The target is a cyclic-phosphate processing receiver domain-containing protein from Mycobacteriales, possibly just one domain of it. Its site combines a helical patch bearing a tryptophan with loops carrying acidic residues.

Target sequence: MKLFVDDERPAPPGWTLVKTAAAALAVMNGIRLSGTVLDTLSLDHDLGTSIATYEDETTRPIMMWMCEHDWWPHQLYVHTANPWGQDWLVGMARRYAPAGTLRGYGSNFWGTCTVDDIERHSA

Starting antibody Fv: VH: EVQLEESGPELVRPGTSVKISCKASGYTFTSYRMGWVKQRPGHGFEWIGDIDISLIPYTNNEKFRGKAILTADTSSSTAYMQLSSLTSEDSAVYFCARNLKRSYPFAYWGQGTSVTVSS VL: DIVLTQAAFSNPVTLGASASISCRSSKSLLNIFYGNKLYWYLQKPGQSPQLLIYQASNRYSGAPDRFSGSGSGTDFTLRISRVEAEDVGVYYCAQILQLPLTFGGGTKLEIK

Predicted complex (target, then binder):
């Protein structure tokens, strides 16, 4: 499974989209308890404002959960246009994830991706 | 109304430390980052770092690692920046600034705190 | 680090005329989903900076409609139509595409 966590952007073709940290954690914990491996995870940082709590949500709880359980996807990406959020997520992954887990990060998807690159990927 | 009130001017000797305060009002203090920016004549603005009140305090700009330490006190809605091992290059006006939204630039600025390092 | 380059002075302008201030970035500031991560500030004499333009072209609340921003990628322009005496100050571009956040060196607006 390739899991894409973002409340605004569409997932690339072949990826599963979730829009909340709670939904992502439900999927990830199900994979962990089944004894299988999450192939790829890509995190935005900001997930908008919860209508239930009226608080701004982020993907930080997902990162904290992975650190707490020492349970990581085979590949981790960070795709955020928030440079403070990027710094936090990348820093946590570099400190706590197994070597080689973090595969890429950037403001435009995972680096210098262009609109054409995203459209070709979504085909 | 969002207001950021910084502490008064500082005249300090080289090798010492100084701690600047920024008291916030008119918004929920814990919902926003507090950033710090240095301005010297002829050098423009340099971003020092941000403290997200919900995070472990640290300076985000590597250039200021070991120079600036950012902290906050939620009970008084006050952010702090401590500058250590002061030199003449630390003589500047220091601004605290709050972001517009979490992923947006600074929109609300303190009045600035002048720090003068003299022998 | 992303370097933002501005000329230190604008061409002097007569009150009521138009002025242009340029900012050039060492790296494209365009996010393909959220737009250009470039911002314009004015620091009037003796004052704190004030935000004028966000995301290269959108006026921030309270900015006079005579201020407009344009450009994309690496080249950006702030235009001031009908310059007034209160517009005197130093104009800075700033980027938030990546850390460290960086500012241009500032362009001083001069009135003839």
């Amino acid at each position: 499974m390739k899991l894409f966590v973002d409340d605004e952007r569409p997932a690339p073709p072949g990826w599963t989209l979730v829009k909340t940290a709670a939904a992502a954690l439900a999927v990830m914990n199900g994979i962990r308890l089944s004894g299988t491996v999450l192939d790829t995870l890509s995190l935005d940082h900001d997930l908008g404002t919860s209508i239930a709590t009226y608080e701004d949500e982020t993907t930080r709880p997902i990162m904290m959960w992975m650190c707490e359980h020492d349970w990581w996807p085979h590949q981790l990406y960070v795709h955020t246009a928030n440079p403070w959020g990027q710094d936090w997520l990348v820093g946590m992954a570099r400190r706590y994830a197994p070597a080689g887990t973090l595969r890429g990060y950037g403001s435009n998807f995972w680096g210098t991706c262009t609109v054409d690159d995203i459209e070709r990927h979504s085909a | 109304e969002v207001q950021l009130e910084e502490s008064g001017p500082e005249l300090v000797r080289p090798g010492t430390s100084v701690k600047i305060s920024c008291k916030a009002s008119g918004y929920t203090f814990t919902s926003y980052r507090m950033g710090w920016v240095k301005q010297r004549p002829g050098h423009g603005f340099e971003w020092i770092g941000d403290i997200d009140i919900s995070l472990i305090p640290y300076t985000n700009n590597e250039k200021f690692r070991g120079k600036a330490i950012l902290t906050a006190d939620t009970s008084s809605s006050t952010a702090y920046m401590q500058l250590s091992s002061l030199t003449s290059e630390d003589s500047a006006v220091y601004f605290c600034a709050r972001n517009l939204k979490r992923s947006y630039p600074f929109a609300y600025w303190g009045q600035g705190t002048s720090v003068t390092v003299s022998s | 680090d992303i370097v933002l380059t501005q000329a230190a002075f604008s061409n002097p302008v007569t009150l009521g005329a138009s002025a242009s201030i340029s900012c050039r970035s060492s790296k494209s500031l365009l996010n393909i989903f959220y737009g250009n991560k470039l911002y314009w500030y004015l620091q009037k004499p003796g004052q704190s900076p004030q935000l004028l333009i966000y995301q290269a072209s959108n006026r921030y609340s309270g900015a006079p409609d005579r201020f407009s921003g344009s450009g994309s990628g690496t080249d950006f322009t702030l235009r001031i139509s009908r310059v007034e005496a209160e517009d005197v100050g130093v104009y800075y571009c700033a980027q938030i595409l990546q850390l460290p956040l960086t500012f241009g060196g500032g362009t001083k607006l001069e009135i003839k």

H: and L: mark the binder's heavy and light chains, each numbered sequentially; unprefixed residues are the target's. All structures and outcomes here are computed, not measured. Each step modifies the template, the best design so far.

Is the interaction likely to be reinforced by H:Pro105Ala + L:Lys37Gln? The CDR-H3 proline has no stable contact, while the CDR-L1 lysine hydrogen-bonds to the Ala81 backbone.

Result: Yes, likely reinforced, and this becomes the template. L:Gln37 only grazes Ala81, and the binder shifts. CDR-L1 loses hydrogen bonds to Ser107 and Asn108, but H:Arg102 meets Glu8 and H:Tyr104 hydrogen-bonds to Asp46, which may more than compensate.

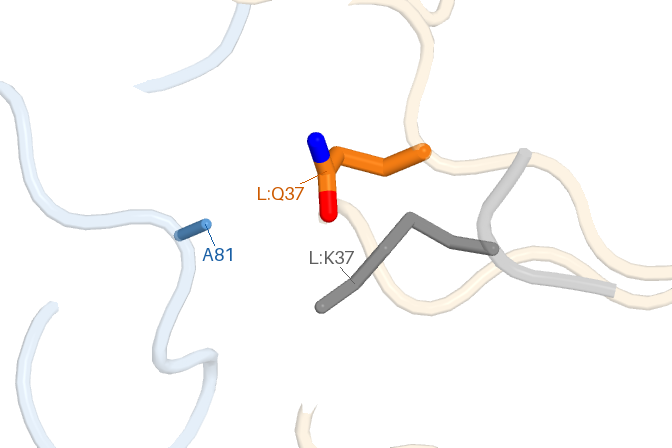
L:Lys37Gln beside Ala81, with the old side chain gray, the new one orange and the target blue. Dashes in these pictures mark polar contacts in a single prediction; only those that persist from model to model count as bonds in the text.

What's the likely effect of H:Arg102Asn + L:Leu99His? The CDR-H3 arginine forms salt bridges with Asp7 and Glu8; the CDR-L3 leucine rests against Pro83, Trp84 and Asp87.

Result: Likely a large loss in binding. No reliable pose emerges. Removing the positive charge or making a hydrophobic contact polar could each be responsible.

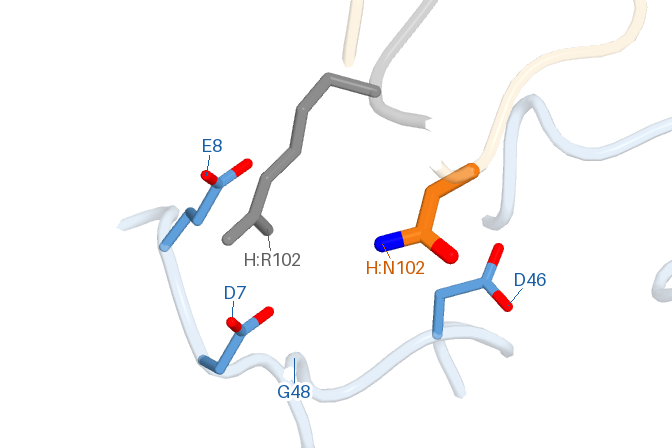
H:Arg102Asn overlaid on the template's pose, with Asp7, Glu8 and Asp46.

If you tried L:Leu29Asn + L:Leu101Val, what would you anticipate? L:Leu29 in CDR-L1 brushes Ser107, and L:Leu101 in CDR-L3 lies against Pro83 and Trp84.

Result: A decline in predicted binding. Neither new residue holds a contact, and H:Tyr104 loses its packing against Asp46, although L:Ile96 reaches Trp84. Valine may be too short for the helical patch.

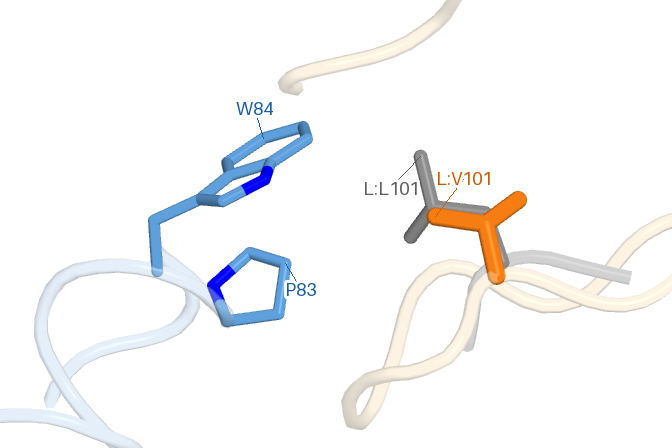
L:Leu101Val with Pro83 and Trp84.

Is binding likely to be reinforced by H:Tyr104Arg + L:Leu30Tyr? H:Tyr104 hydrogen-bonds to Asp46 and covers Ala81, Asn82 and Pro83; L:Leu30 in CDR-L1 skims Gly106, Ser107 and Phe109.

Result: No, likely severely undermined. The binder cannot be placed with confidence. Arginine may be a poor substitute for the ring's flat surface, or the new tyrosine may crowd CDR-L1.

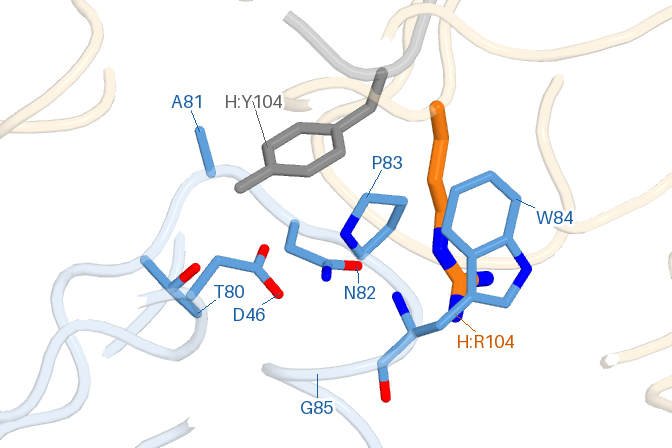
H:Tyr104Arg overlaid on the template's pose, with Asp46 and Thr80 through Gly85.

What's the likely effect of H:Ala105Leu + L:Leu30Phe? The alanine makes no lasting contact, and L:Leu30 only brushes the loop around Ser107.

Result: Likely a large loss in binding, with no dependable pose. The old contacts do not explain it, though extra bulk could disturb either binder loop.

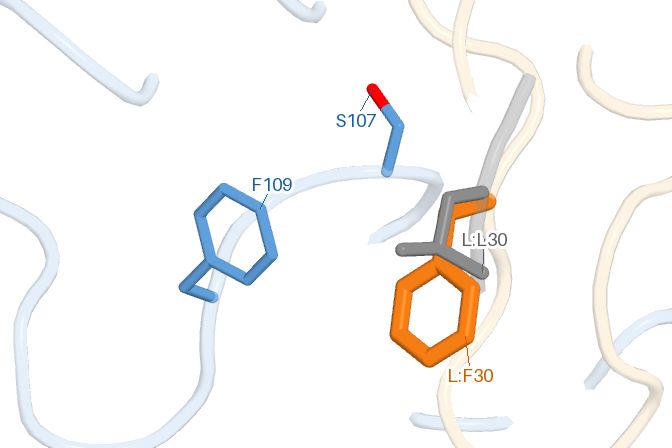
L:Leu30Phe overlaid on the template's pose, with Ser107 and Phe109.

What would you anticipate from H:Asn99Ile + H:Ser103Leu, both in CDR-H3? The asparagine grazes Trp84, while the serine has no regular partner.

Result: An improvement in predicted binding, so both substitutions join the template. H:Ile99 settles against Trp84, and H:Leu103 holds no contact. A nonpolar side chain plausibly suits the indole ring, though neither substitution is tested alone.

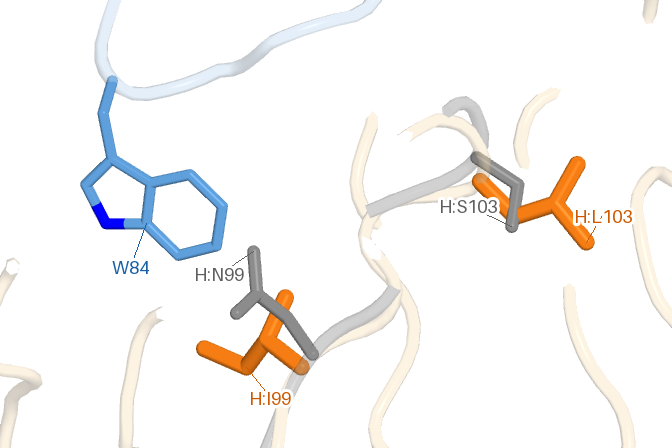
H:Asn99Ile + H:Ser103Leu with Trp84.

Is the interaction likely to be reinforced by H:Arg102Asp + L:Leu99Met? The arginine pairs with Asp7 and Glu8, near the like-charged Arg9; the leucine covers Pro83, Trp84 and Asp87.

Result: No, likely greatly undermined. Methionine keeps the leucine's partners, but aspartate finds none, and CDR-L1 loses contacts with Thr80 and Ile118. Placing a negative charge beside acidic residues is the probable cause.

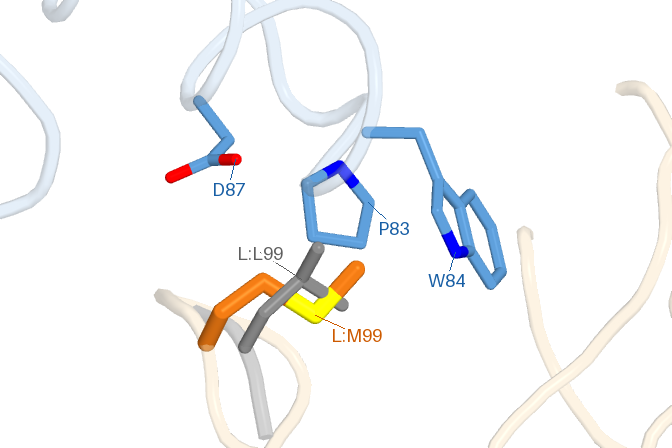
L:Leu99Met with Pro83, Trp84 and Asp87.

What's the likely effect of H:Ser54Lys + L:Ile96Leu? The CDR-H2 serine has no persistent contact, and the CDR-L3 isoleucine lightly touches Ala81 and Pro83.

Result: Likely a gain in binding, and both are carried forward. H:Lys54 forms a salt bridge with Glu55, L:Leu96 keeps the same faint contacts, and L:Ile32 leaves Ile118. The new charge pair may help, but its share cannot be separated from the leucine's.

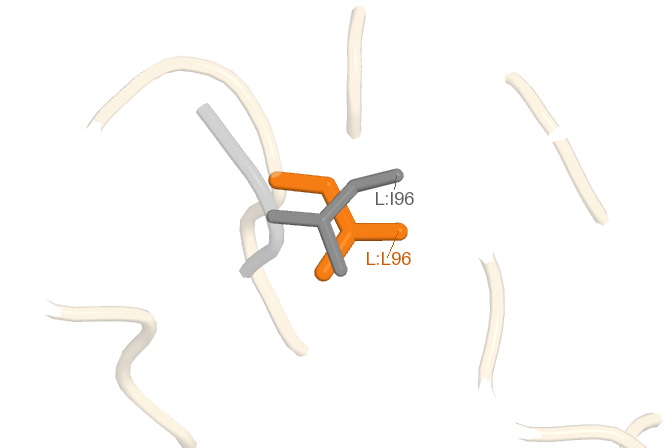
L:Ile96Leu, with no target residue close enough to draw.

If you tried L:Leu97Ile + L:Leu101Ser in CDR-L3, what would you expect? L:Leu97 contacts Gly106 and Ser107 and hydrogen-bonds through its backbone to Gln86; L:Leu101 meets Pro83 and Trp84.

Result: A steep decline in predicted binding, leaving the pose uncertain. Serine probably gives up hydrophobic contact, and isoleucine's branching near the backbone might also distort the loop.

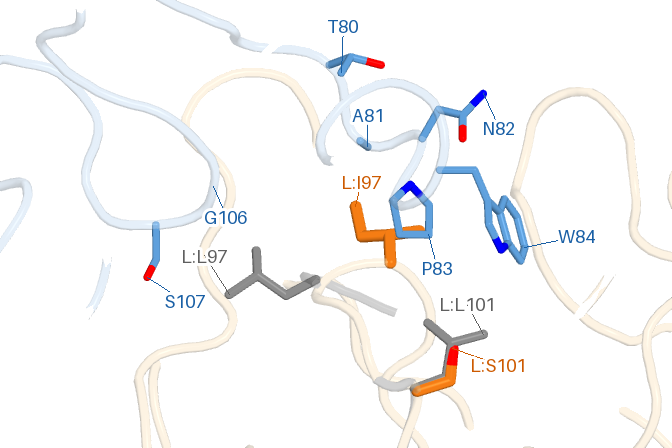
L:Leu97Ile + L:Leu101Ser overlaid on the template's pose, with Pro83, Trp84, Gly106 and Ser107.

Is binding likely to be reinforced by H:Arg33Glu + L:Pro100Glu? The CDR-H1 arginine lies against Trp84; the CDR-L3 proline has no stable target partner.

Result: No, likely badly undermined. No trustworthy pose is found. Two added negative charges may suit this acidic site poorly, and the proline may be needed to shape its loop.

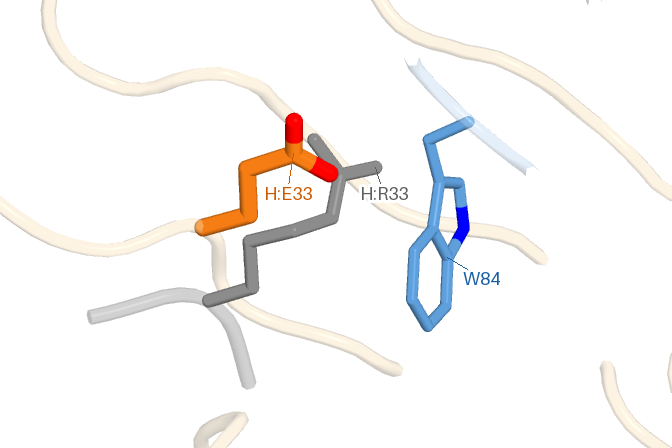
H:Arg33Glu with Trp84.

What's the likely effect of H:Arg102Glu + L:Leu30Asp? Besides its salt bridges, the arginine now hydrogen-bonds to the Asp46 backbone; the leucine skims Gly106 and Ser107.

Result: Likely a large loss in binding. H:Glu102 disengages, presumably repelled by the target's acids, while L:Asp30 grazes Ser107 and Gly111. Elsewhere, CDR-L1 gains a contact with Arg9 but loses others with Pro12 and His79.

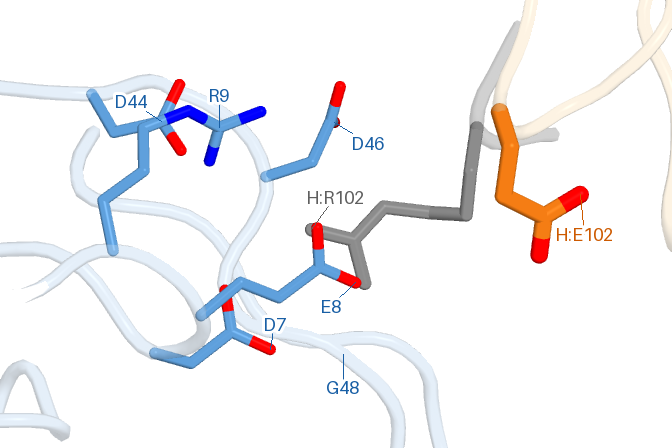
H:Arg102Glu with Asp7, Glu8, Arg9 and Asp46.

What would you anticipate from L:Phe33His + L:Tyr34Met in CDR-L1? The phenylalanine nestles among Phe4, Pro12, His79 and Phe109. The tyrosine hydrogen-bonds to Arg9 and Asp44 and lies along His79 through Ala81.

Result: A sharp decline in predicted binding. Histidine still touches the aromatic cluster, now including Trp110, but methionine retains only packing against Arg9 and Ala81. The loop also loses hydrogen bonds to Ser107 and His79. Losing the tyrosine's hydroxyl plausibly contributes.

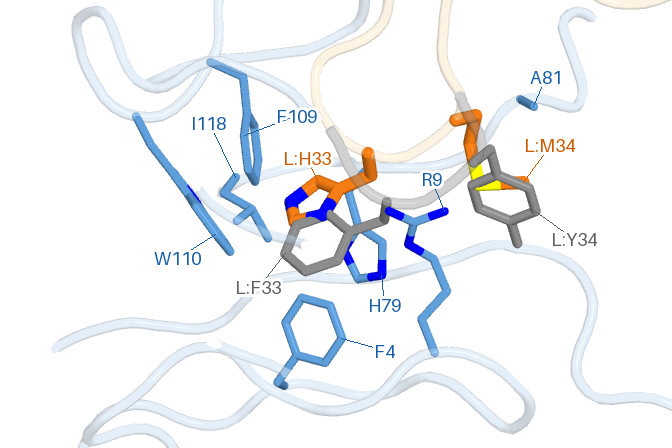
L:Phe33His + L:Tyr34Met with Phe4, Arg9, His79, Ala81 and Phe109.

Is the interaction likely to be reinforced by L:Phe33Met + L:Gln37Met? The phenylalanine occupies that same cluster, while the glutamine just reaches Ala81.

Result: No, likely strongly undermined. L:Met33 contacts Phe4, Arg9, His79, Phe109 and Trp110, and L:Met37 rests on Ala81, but L:Ser28 loses its backbone hydrogen bond to Ser107. These contacts hardly explain so large a drop; perhaps a rigid ring fits better than a flexible chain.

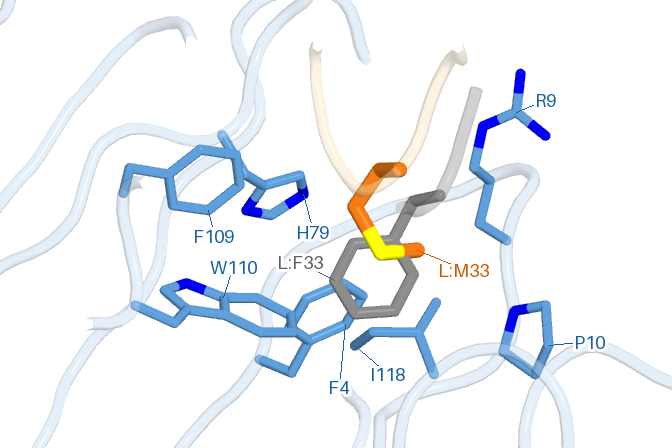
L:Phe33Met with Phe4, Arg9, His79, Phe109 and Trp110.

What's the likely effect of H:Arg102Pro + L:Leu30Gln? The arginine engages Asp7, Glu8 and Asp46, while the leucine brushes Gly106 and Ser107.

Result: Likely a large loss in binding, without a credible pose. Proline cannot form salt bridges and may also bend CDR-H3; the glutamine's role is unclear.

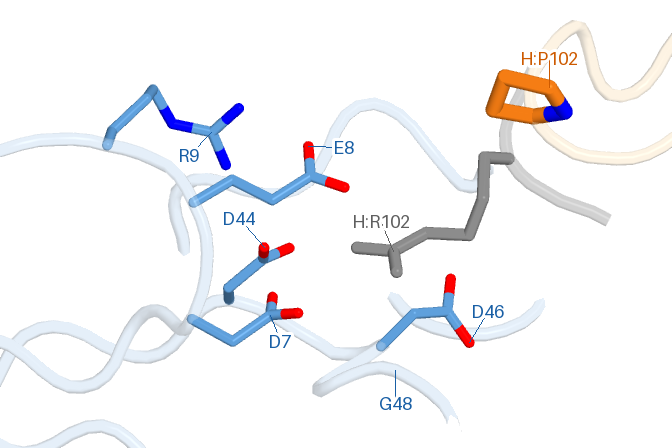
H:Arg102Pro with Asp7, Glu8 and Asp46.

If you tried H:Arg102His + L:Ile32Val, what would you expect? The arginine has those same acidic partners, and the CDR-L1 isoleucine leans on Phe109 and Trp110.

Result: A large decline in predicted binding. Histidine only grazes Glu8, and valine scarcely reaches Trp110. Both are shorter than the residues they replace, and histidine is mostly neutral, so lost reach and charge probably both matter.

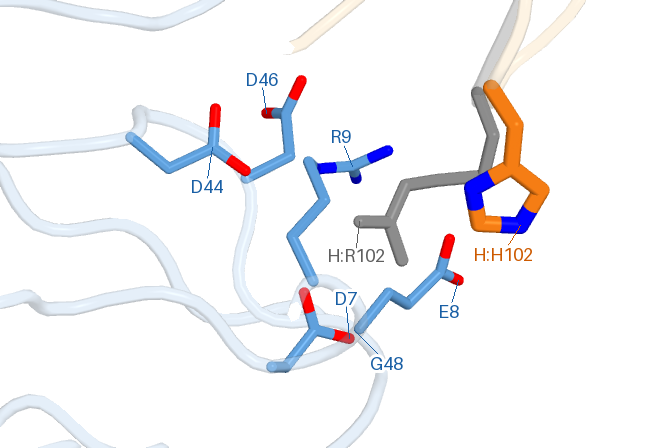
H:Arg102His with Asp7, Glu8 and Asp46.

The best design carries H:Ser54Lys + H:Asn99Ile + H:Ser103Leu + H:Pro105Ala + L:Lys37Gln + L:Ile96Leu. Its predicted binding is far better than at the start, with moderate confidence in the modelled interface.

Final sequence: VH: EVQLEESGPELVRPGTSVKISCKASGYTFTSYRMGWVKQRPGHGFEWIGDIDIKLIPYTNNEKFRGKAILTADTSSSTAYMQLSSLTSEDSAVYFCARILKRLYAFAYWGQGTSVTVSS VL: DIVLTQAAFSNPVTLGASASISCRSSKSLLNIFYGNQLYWYLQKPGQSPQLLIYQASNRYSGAPDRFSGSGSGTDFTLRISRVEAEDVGVYYCAQLLQLPLTFGGGTKLEIK

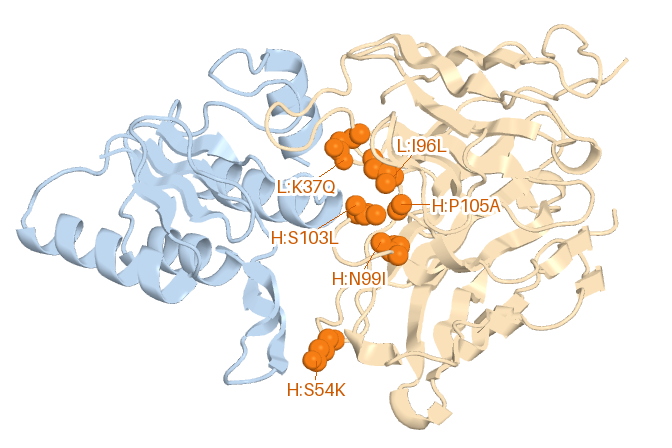
The final complex, with the target pale blue, the binder pale orange and the substituted side chains as orange spheres.

The predictions favor long, positive side chains facing the target's acids: H:Arg102 at Asp7 and Glu8, H:Lys54 at Glu55, and the untested H:Lys101 at Asp56. Around Trp84 they favor hydrophobic packing from H:Ile99, L:Leu99 and L:Leu101, alongside H:Arg33. Tyrosines H:Tyr104 and L:Tyr34 combine ring contacts with hydrogen bonds to Asp46 and Asp44, respectively, while nonpolar L:Ile32 and L:Phe33 cover the aromatic cluster around Phe109.

Because the substitutions come in pairs, individual blame remains an inference. Even so, the predictions argue against replacing H:Arg102 or the contacting aromatics, shortening L:Leu101 or L:Ile32, and adding acidic residues. They also favor keeping L:Leu30: despite its faint contacts, every step that changes it fares far worse.